# Reading a nanobody interface on a heavy metal transporter

Our target is a heavy metal transporter from Hyphomicrobiales, possibly a single domain of it: MKRKENPMTTTTFTVPDMTCAHCEKTIRGAVSDALPGADVTIDLAAHSVTIDGDAAKAEEAMREAGYSPERAG

Our binder is a nanobody, which starts as: QVQLVESGGGMVQPGGSLRLSCAASGFTFSRVNMSWVRRAPGKGPEWVSTIYAYGDFTDYADSVKGRFTISRDNAKNTLYLQMNSLKPEDTALYYCAKAVGGARGLYAYWGQGTQVTVSS

This is the structural model for those sequences.
């Protein structure tokens, strides 16, 4: 098996209200605090946040920070 | 339970200064973008300033740029607004708010407000 999905659960969120570099910093910081050691990839132009980790905790962290994540698929 | 408690308002002459404080509890203050919003007599809410979490980025309404400074102390769960060169049109009830995203004028929670009166 080329990858082990259980250790690397990847979830992508669309975050329409992440509109600037400052929003990106807030989201990265909030998710990293909630999920230490998780990989967080942000594409500001696409308004997307990709998390390798607990998707529910990541979503909660973004909502607590005041953003509106939606599962991308 | 989210609580936001504003203080530091008062009466001041034009050209004077005040510093507002907002004590926050019931949420992780350091993760949240915070705003000051004011409501003048007979008017709806007006966004004043926002400070972002995880950076020293601040944004201001044009009417207060250069006169007001927003800041935060995450160790004390406290938001501040330093208001200099106050004008009669700054008279309002000032609220501390949790910002929604980076958007101006959208807020999840509000405090009770602190009154600022600028009068000769």
């Amino acid at each position: 098996m080329k990858r082990k999905e259980n250790p690397m659960t990847t979830t992508t969120f669309t975050v329409p209200d992440m509109t600037c570099a400052h929003c990106e910093k807030t989201i990265r910081g909030a998710v990293s605090d909630a999920l230490p050691g998780a990989d967080v990839t942000i594409d500001l132009a696409a308004h997307s946040v990709t998390i390798d980790g607990d998707a529910a905790k990541a979503e909660e962290a973004m909502r607590e920070a005041g953003y509106s994540p939606e599962r991308a698929g | 339970q989210v609580q936001l408690v504003e203080s530091g308002g008062g009466m001041v002459q034009p050209g004077g200064s005040l510093r507002l404080s907002c004590a926050a509890s019931g949420f992780t203050f350091s993760r949240v973008n915070m705003s000051w919003v004011r409501r003048a007599p007979g008017k709806g809410p007006e966004w004043v300033s926002t400070i972002y979490a995880y950076g020293d980025f601040t944004d201001y309404a044009d009417s207060v740029k250069g006169r007001f400074t927003i800041s935060r102390d995450n160790a004390k769960n406290t938001l501040y607004l330093q208001m200099n060169s106050l004008k009669p049109e700054d008279t309002a009830l000032y609220y501390c708010a949790k910002a929604v995203g980076g958007a101006r004028g959208l807020y999840a929670y509000w405090g009770q407000g602190t009154q600022v009166t600028v009068s000769s």

Every structure and outcome here comes from a prediction model, and nothing is measured at the bench. Residues are numbered sequentially along each chain, with no antibody numbering scheme.

The site on the target comprises a helical stretch from His22 to Asp33, another at Glu64 and Ala65, and loop residues Asp17, Cys20, Gly66 and Tyr67. The nanobody meets it with three loops, CDR1, CDR2 and CDR3. We build each variant on the best design so far, the working design, and compare the two.

## 1. Position 101

With glutamine in place of Gly101, the nanobody is predicted to bind less avidly than the starting design. This CDR3 glycine forms a backbone-to-backbone hydrogen bond with target Gly66. The variant cannot be placed reliably, perhaps because a side chain disturbs that close approach.

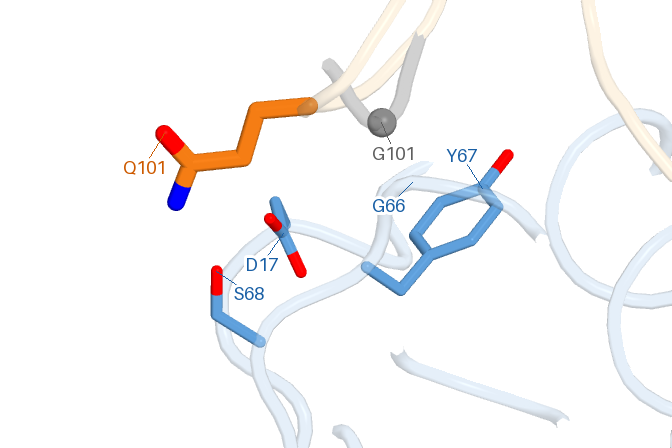
Glutamine in place of Gly101, laid onto the earlier pose, with the old residue gray, the new orange, and target Asp17, Gly66, Tyr67 and Ser68 blue. Throughout, dashed lines are the polar contacts of just the one model drawn; some don't hold up in repeat predictions, and the text doesn't count them.

## 2. Position 52

Now we put phenylalanine in place of Tyr52, and the prediction is enhanced binding. Without its hydroxyl, this CDR2 ring still rests against target His22 but trades target Cys20 for Cys23, suggesting that a less polar ring suits the spot. Binder Arg31 also reaches target Ala34, and binder Tyr54 hydrogen-bonds to the backbone of target Gly29. We carry Phe52 forward.

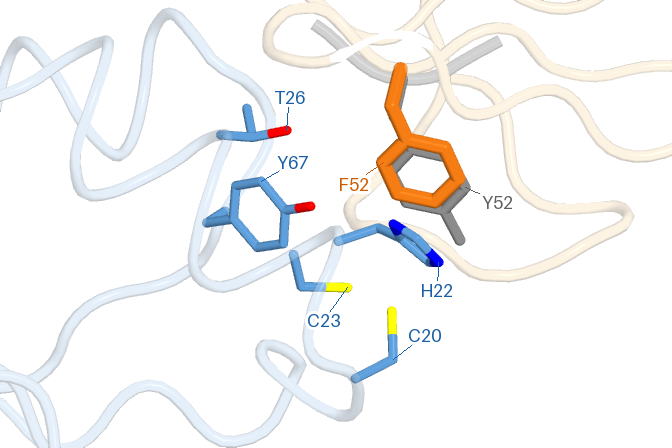
Phenylalanine in place of Tyr52, with target Cys20, His22 and Cys23.

## 3. Positions 33 and 57

Histidine in place of Asn33, with tyrosine in place of Phe57, gives a far weaker predicted binder. In CDR1, Asn33 hydrogen-bonds to target Thr26 and Tyr67; in CDR2, Phe57 leans on target His22. Both replacements are larger, but without a credible pose we cannot apportion the loss.

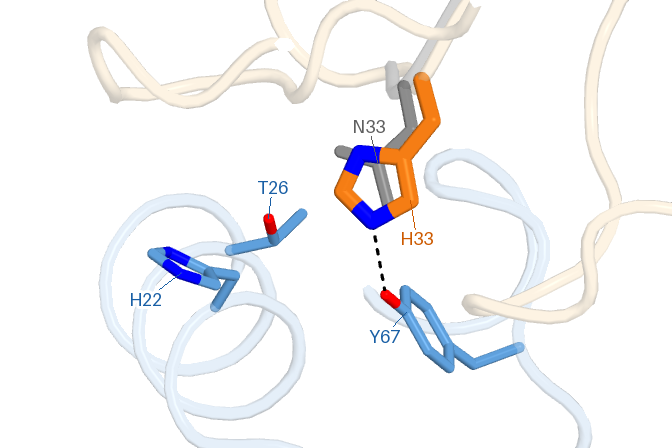
Histidine in place of Asn33, with target His22, Thr26 and Tyr67.

## 4. Positions 28 and 101

With tyrosine in place of Thr28 and isoleucine in place of Gly101, predicted engagement fades sharply. Thr28, in CDR1, hydrogen-bonds to target Glu64 through backbone and side chain, while Gly101 holds target Gly66. Added bulk could disrupt either site, and no dependable complex emerges.

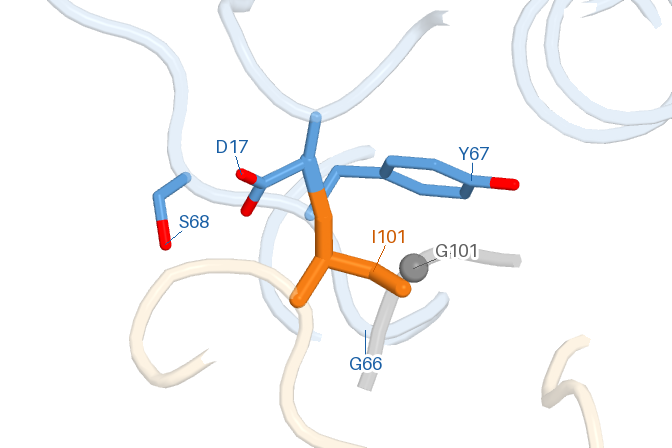
Isoleucine in place of Gly101, with target Gly66 and Tyr67.

## 5. Position 31

The variant with lysine in place of Arg31 shows poorer computed binding. Lysine keeps this CDR1 position's salt bridge to target Glu64 but loses arginine's packing against target Ala30, Asp33 and Ala34. Hydrogen bonds from the Thr28 backbone to target Glu64, and from Tyr54 to target Gly29, also disappear. Charge alone seems insufficient.

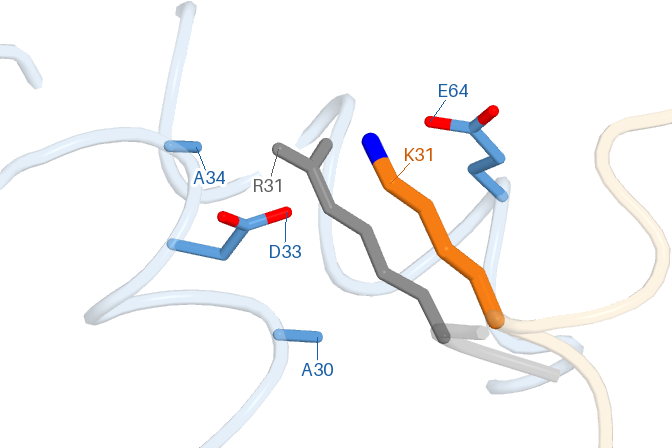
Lysine in place of Arg31, with target Ala30, Asp33, Ala34 and Glu64.

## 6. Position 52

With methionine in place of Phe52, we expect far less avid binding. The ring lies against target His22 and Cys23, whereas the variant has no trustworthy pose. A flexible chain probably cannot reproduce that flat surface.

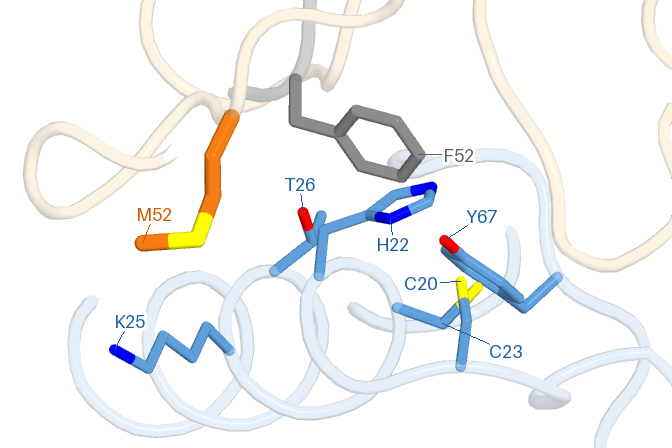
Methionine in place of Phe52, with target His22 and Cys23.

## 7. Positions 31 and 57

Next come isoleucine in place of Arg31 and asparagine in place of Phe57. What follows is severe predicted impairment. Isoleucine cannot form the salt bridge to target Glu64, and asparagine offers target His22 less surface, although the new arrangement is uncertain.

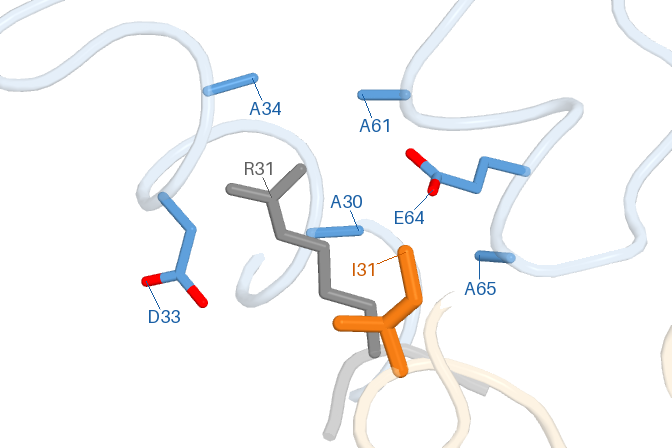
Isoleucine in place of Arg31, with target Ala30, Asp33 and Glu64.

## 8. Positions 31 and 54

Tyrosine in place of Arg31, with tryptophan in place of Tyr54, makes a much weaker binder in the model. Tyr31 packs broadly and hydrogen-bonds to target Asp33, but the salt bridge to target Glu64 is gone. In CDR2, Trp54 still covers target Gly29 and Ala30, yet loses packing against target Lys25, Thr26 and Asp33, along with tyrosine's hydrogen bonds. The new contacts apparently cannot repay those losses.

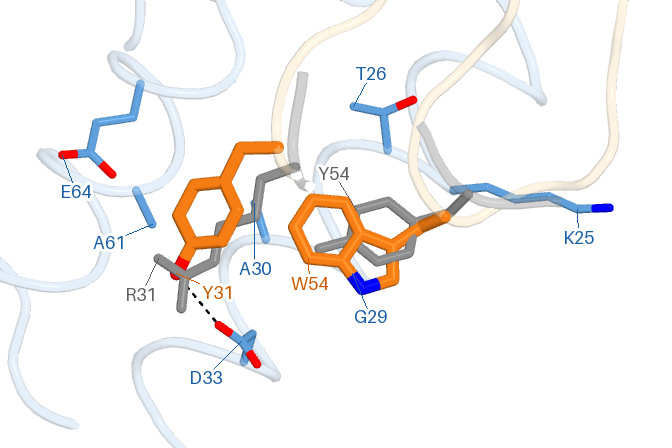
Tyrosine in place of Arg31 and tryptophan in place of Tyr54, with target Gly29, Ala30, Asp33 and Glu64.

## 9. Positions 55 and 57

With serine in place of Gly55 and aspartate in place of Phe57, predicted engagement intensifies greatly. Asp57 stays against target His22, adds a hydrogen bond to it, and forms a salt bridge with target Lys25. Ser55 touches that same lysine, where glycine has no steady partner. Complementary charge is a plausible explanation, though neither substitution is tested alone.

Meanwhile, binder Arg31 shifts its packing from target Ala30 and Ala34 to Glu64 and gains a salt bridge to target Asp33. Binder Thr28 loses its backbone bond to target Glu64. This becomes the working design.

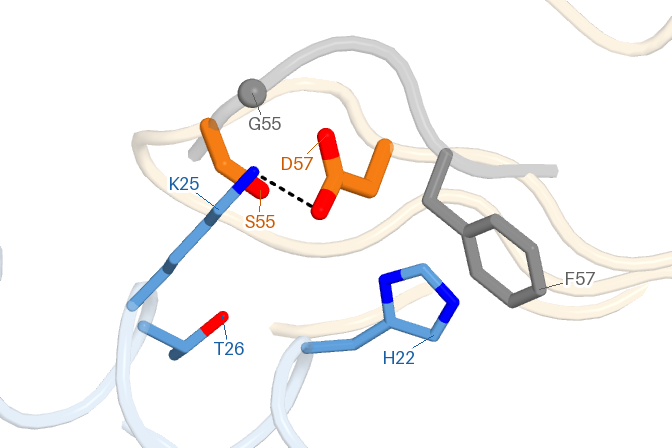
Serine in place of Gly55 and aspartate in place of Phe57, with target His22, Lys25 and Thr26.

## 10. Positions 53 and 57

The variant with arginine in place of Ala53 and leucine in place of Asp57 shows far poorer modelled binding. Ala53, in CDR2, bonds through its backbone to target Thr26, so arginine may be crowded there. Leucine cannot form the salt bridge with target Lys25. No clear pose separates these explanations.

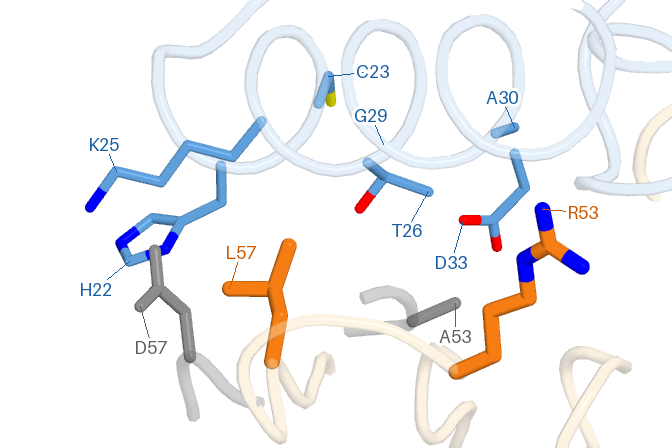
Arginine in place of Ala53 and leucine in place of Asp57, with target His22, Lys25 and Thr26.

## 11. Positions 59 and 108

With threonine in place of Asp59 and serine in place of Ala108, the nanobody is expected to bind more avidly. Thr59, in CDR2, settles against target His22, where aspartate makes no lasting contact. Position 108, in CDR3, has no steady target partner before or after. The new packing may help, but we cannot separate the substitutions, and we carry both forward.

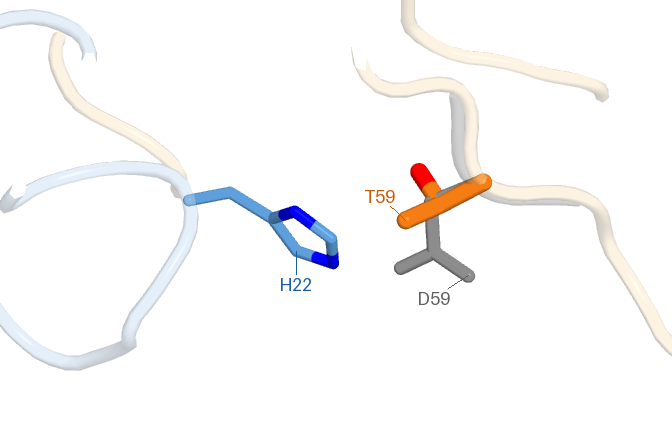
Threonine in place of Asp59, with target His22.

## 12. Positions 54 and 57

We put threonine in place of Tyr54 and phenylalanine in place of Asp57, and computed binding is badly impaired. Threonine is probably too short to cover target Gly29 and Ala30 and reach target Asp33, while phenylalanine forfeits the salt bridge to target Lys25. The complex itself is unresolved.

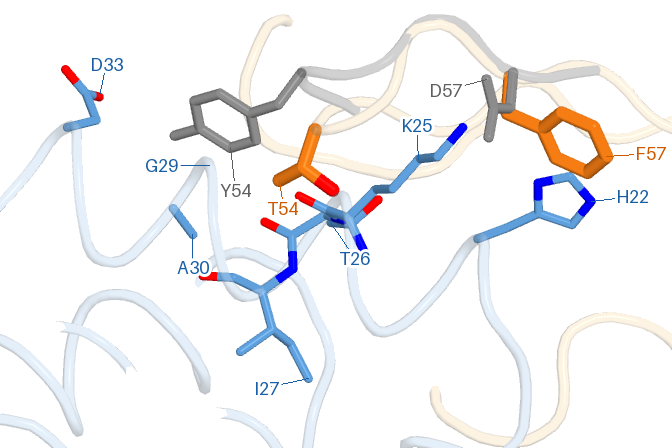
Threonine in place of Tyr54 and phenylalanine in place of Asp57, laid onto the earlier pose, with target His22, Lys25 and Asp33.

## 13. Positions 53 and 100

Tyrosine in place of Ala53, with asparagine in place of Val100, yields a far weaker predicted binder. Val100, in CDR3, only grazes target Gly66, whereas Ala53 has its backbone bond to target Thr26. A ring might obstruct that bond, but we have no reliable pose to check.

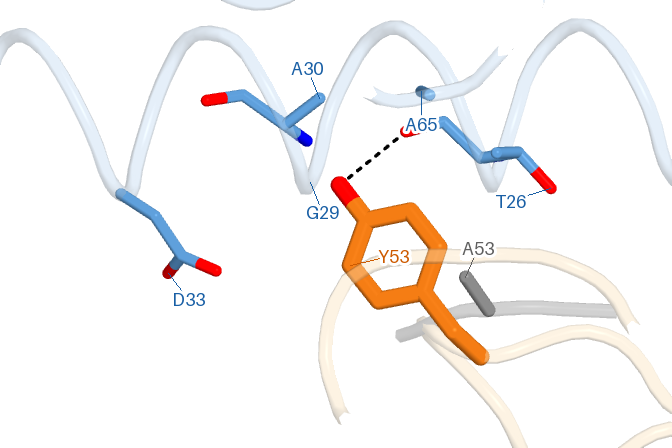
Tyrosine in place of Ala53, with target Thr26, Gly29 and Ala30.

## 14. Positions 52 and 101

With methionine in place of Phe52 and asparagine in place of Gly101, modelled engagement falls steeply. Met52 still meets target His22, so its contacts explain little, although this substitution is costly alone in variant 6. Asn101 exchanges the bond to target Gly66 for packing against target Asp17 and a backbone hydrogen bond to target Tyr67.

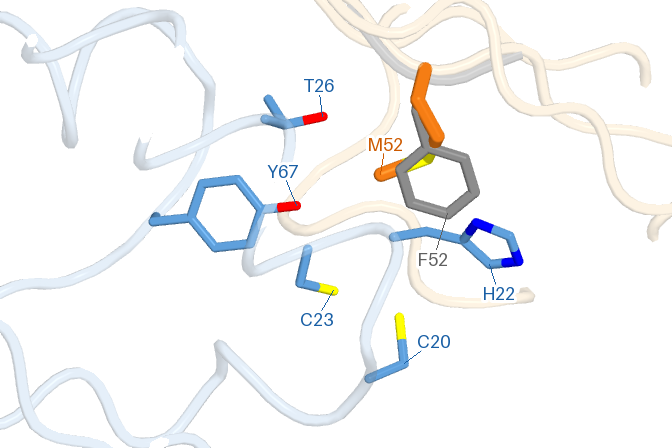
Methionine in place of Phe52, with target His22, Cys23 and Tyr67.

## 15. Positions 52 and 101

The variant with leucine in place of Phe52 and asparagine in place of Gly101 shows much poorer predicted binding. It gives up both the ring against target His22 and the glycine beside target Gly66, and finds no convincing placement. Hydrophobicity may not suffice at position 52, though the asparagine clouds that reading.

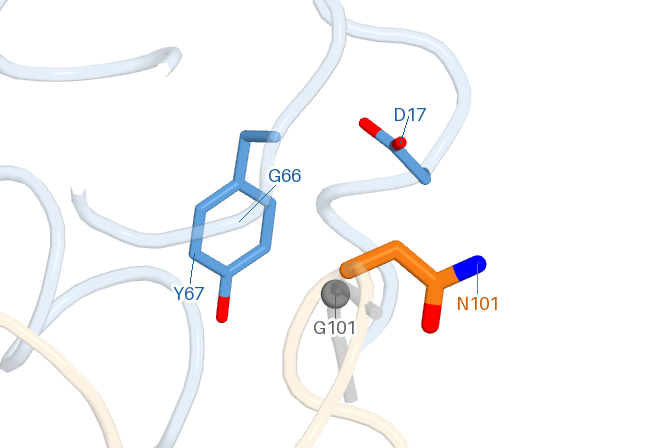
Asparagine in place of Gly101, with target Asp17, Gly66 and Tyr67.

## 16. Positions 33 and 55

With tyrosine in place of Asn33 and histidine in place of Ser55, binding is predicted to be far less avid. In the working design, Asn33 hydrogen-bonds to target Tyr67 and Ser55 sits against target Lys25. Rings may overfill these spaces, but the variant's geometry is too uncertain to say.

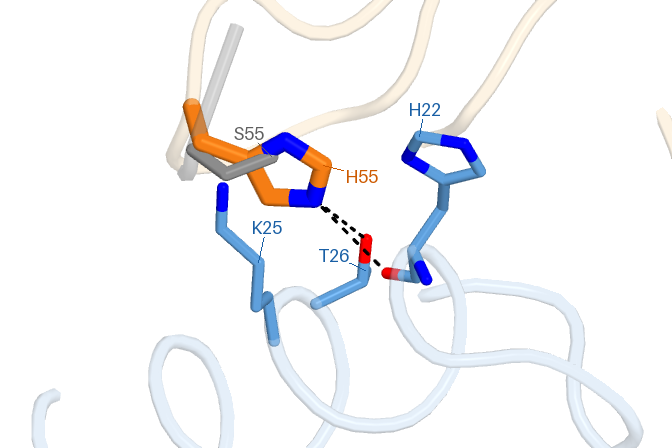
Histidine in place of Ser55, with target His22, Lys25 and Thr26.

## 17. Positions 59 and 101

Here we have asparagine in place of Thr59 and methionine in place of Gly101, and the computed result is impaired binding. Asn59 loosens the contact with target His22. Met101 loses the backbone bond and merely brushes target Asp17 and Gly66. Binder Asn33 gains a backbone bond to target Ala65 and Phe52 regains target Cys23, apparently without compensating.

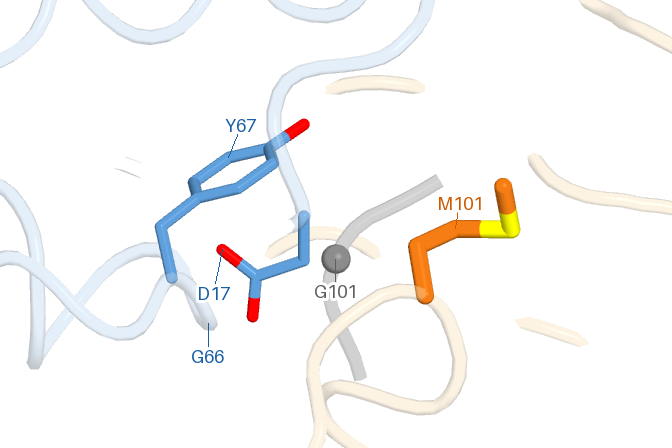
Methionine in place of Gly101, with target Asp17, Gly66 and Tyr67.

## 18. Position 101

With phenylalanine in place of Gly101, engagement is expected to fade. The ring meets target Tyr67, and binder Asn33 and Phe52 gain the same contacts as in variant 17, but the bond to target Gly66 is lost. This lone substitution suggests that glycine's close backbone approach is worth more than the added packing.

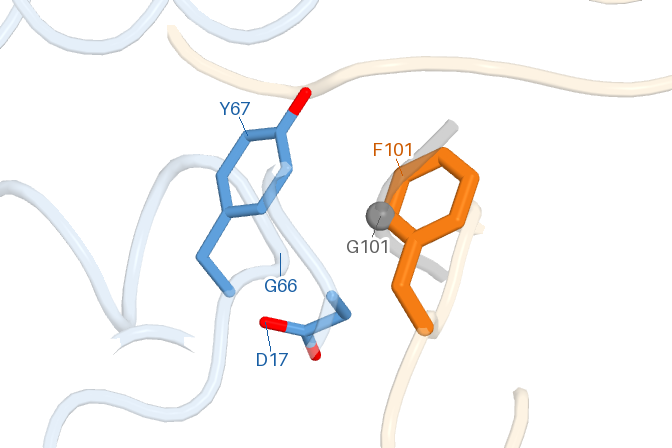
Phenylalanine in place of Gly101, with target Asp17, Gly66 and Tyr67.

## 19. Positions 53 and 57

The variant with valine in place of Ala53 and asparagine in place of Asp57 shows far poorer computed binding. Branching may crowd the backbone bond to target Thr26, and asparagine lacks the charge that pairs with target Lys25. With no settled pose, either or both could be responsible.

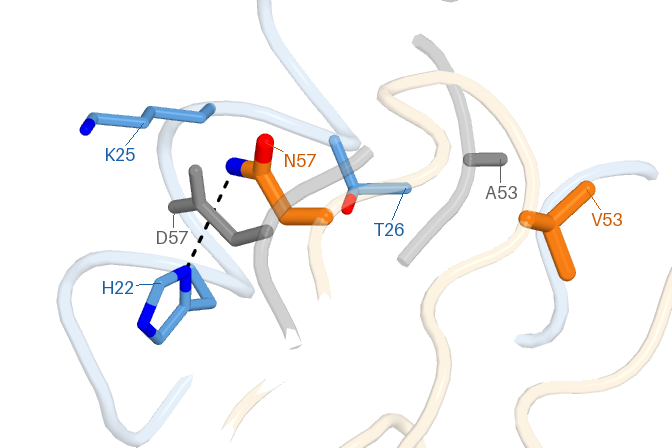
Valine in place of Ala53 and asparagine in place of Asp57, with target His22, Lys25 and Thr26.

## What this target wants from a binder

The best design is variant 11, which carries Phe52, Ser55, Asp57, Thr59 and Ser108. Its interface is modelled with confidence, and its predicted binding is far better than the starting design's.

Its sequence is: QVQLVESGGGMVQPGGSLRLSCAASGFTFSRVNMSWVRRAPGKGPEWVSTIFAYSDDTTYADSVKGRFTISRDNAKNTLYLQMNSLKPEDTALYYCAKAVGGARGLYSYWGQGTQVTVSS

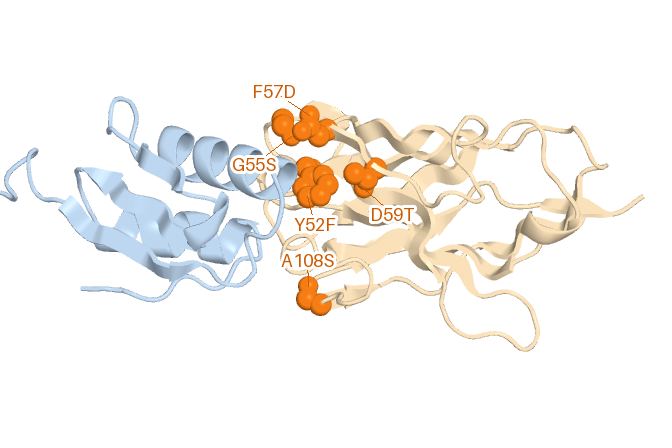
The whole final complex, with the target pale blue, the binder pale orange, and side chains that differ from the start as orange spheres.

The predictions favor a CDR2 fitted closely to the target helix. Around target His22 and Lys25, that means phenylalanine at binder position 52, a negative charge at 57, and small polar residues at 55 and 59, though those three are only tested in paired substitutions. Further along, they favor a small Ala53 whose backbone bonds to target Thr26, and Tyr54 lying across target Gly29 and Ala30 while bonding to target Asp33.

In the other loops, they favor Arg31 bridging target Asp33 and Glu64, a compact Asn33 bonding to target Tyr67, and Gly101 meeting the backbone of target Gly66.

Single substitutions argue against lysine at binder position 31, tyrosine or methionine at 52, and glutamine or phenylalanine at 101. Paired substitutions suggest, less firmly, that we avoid bulk at 33, 53 and 55, replacement of Tyr54, and loss of the charge at 57.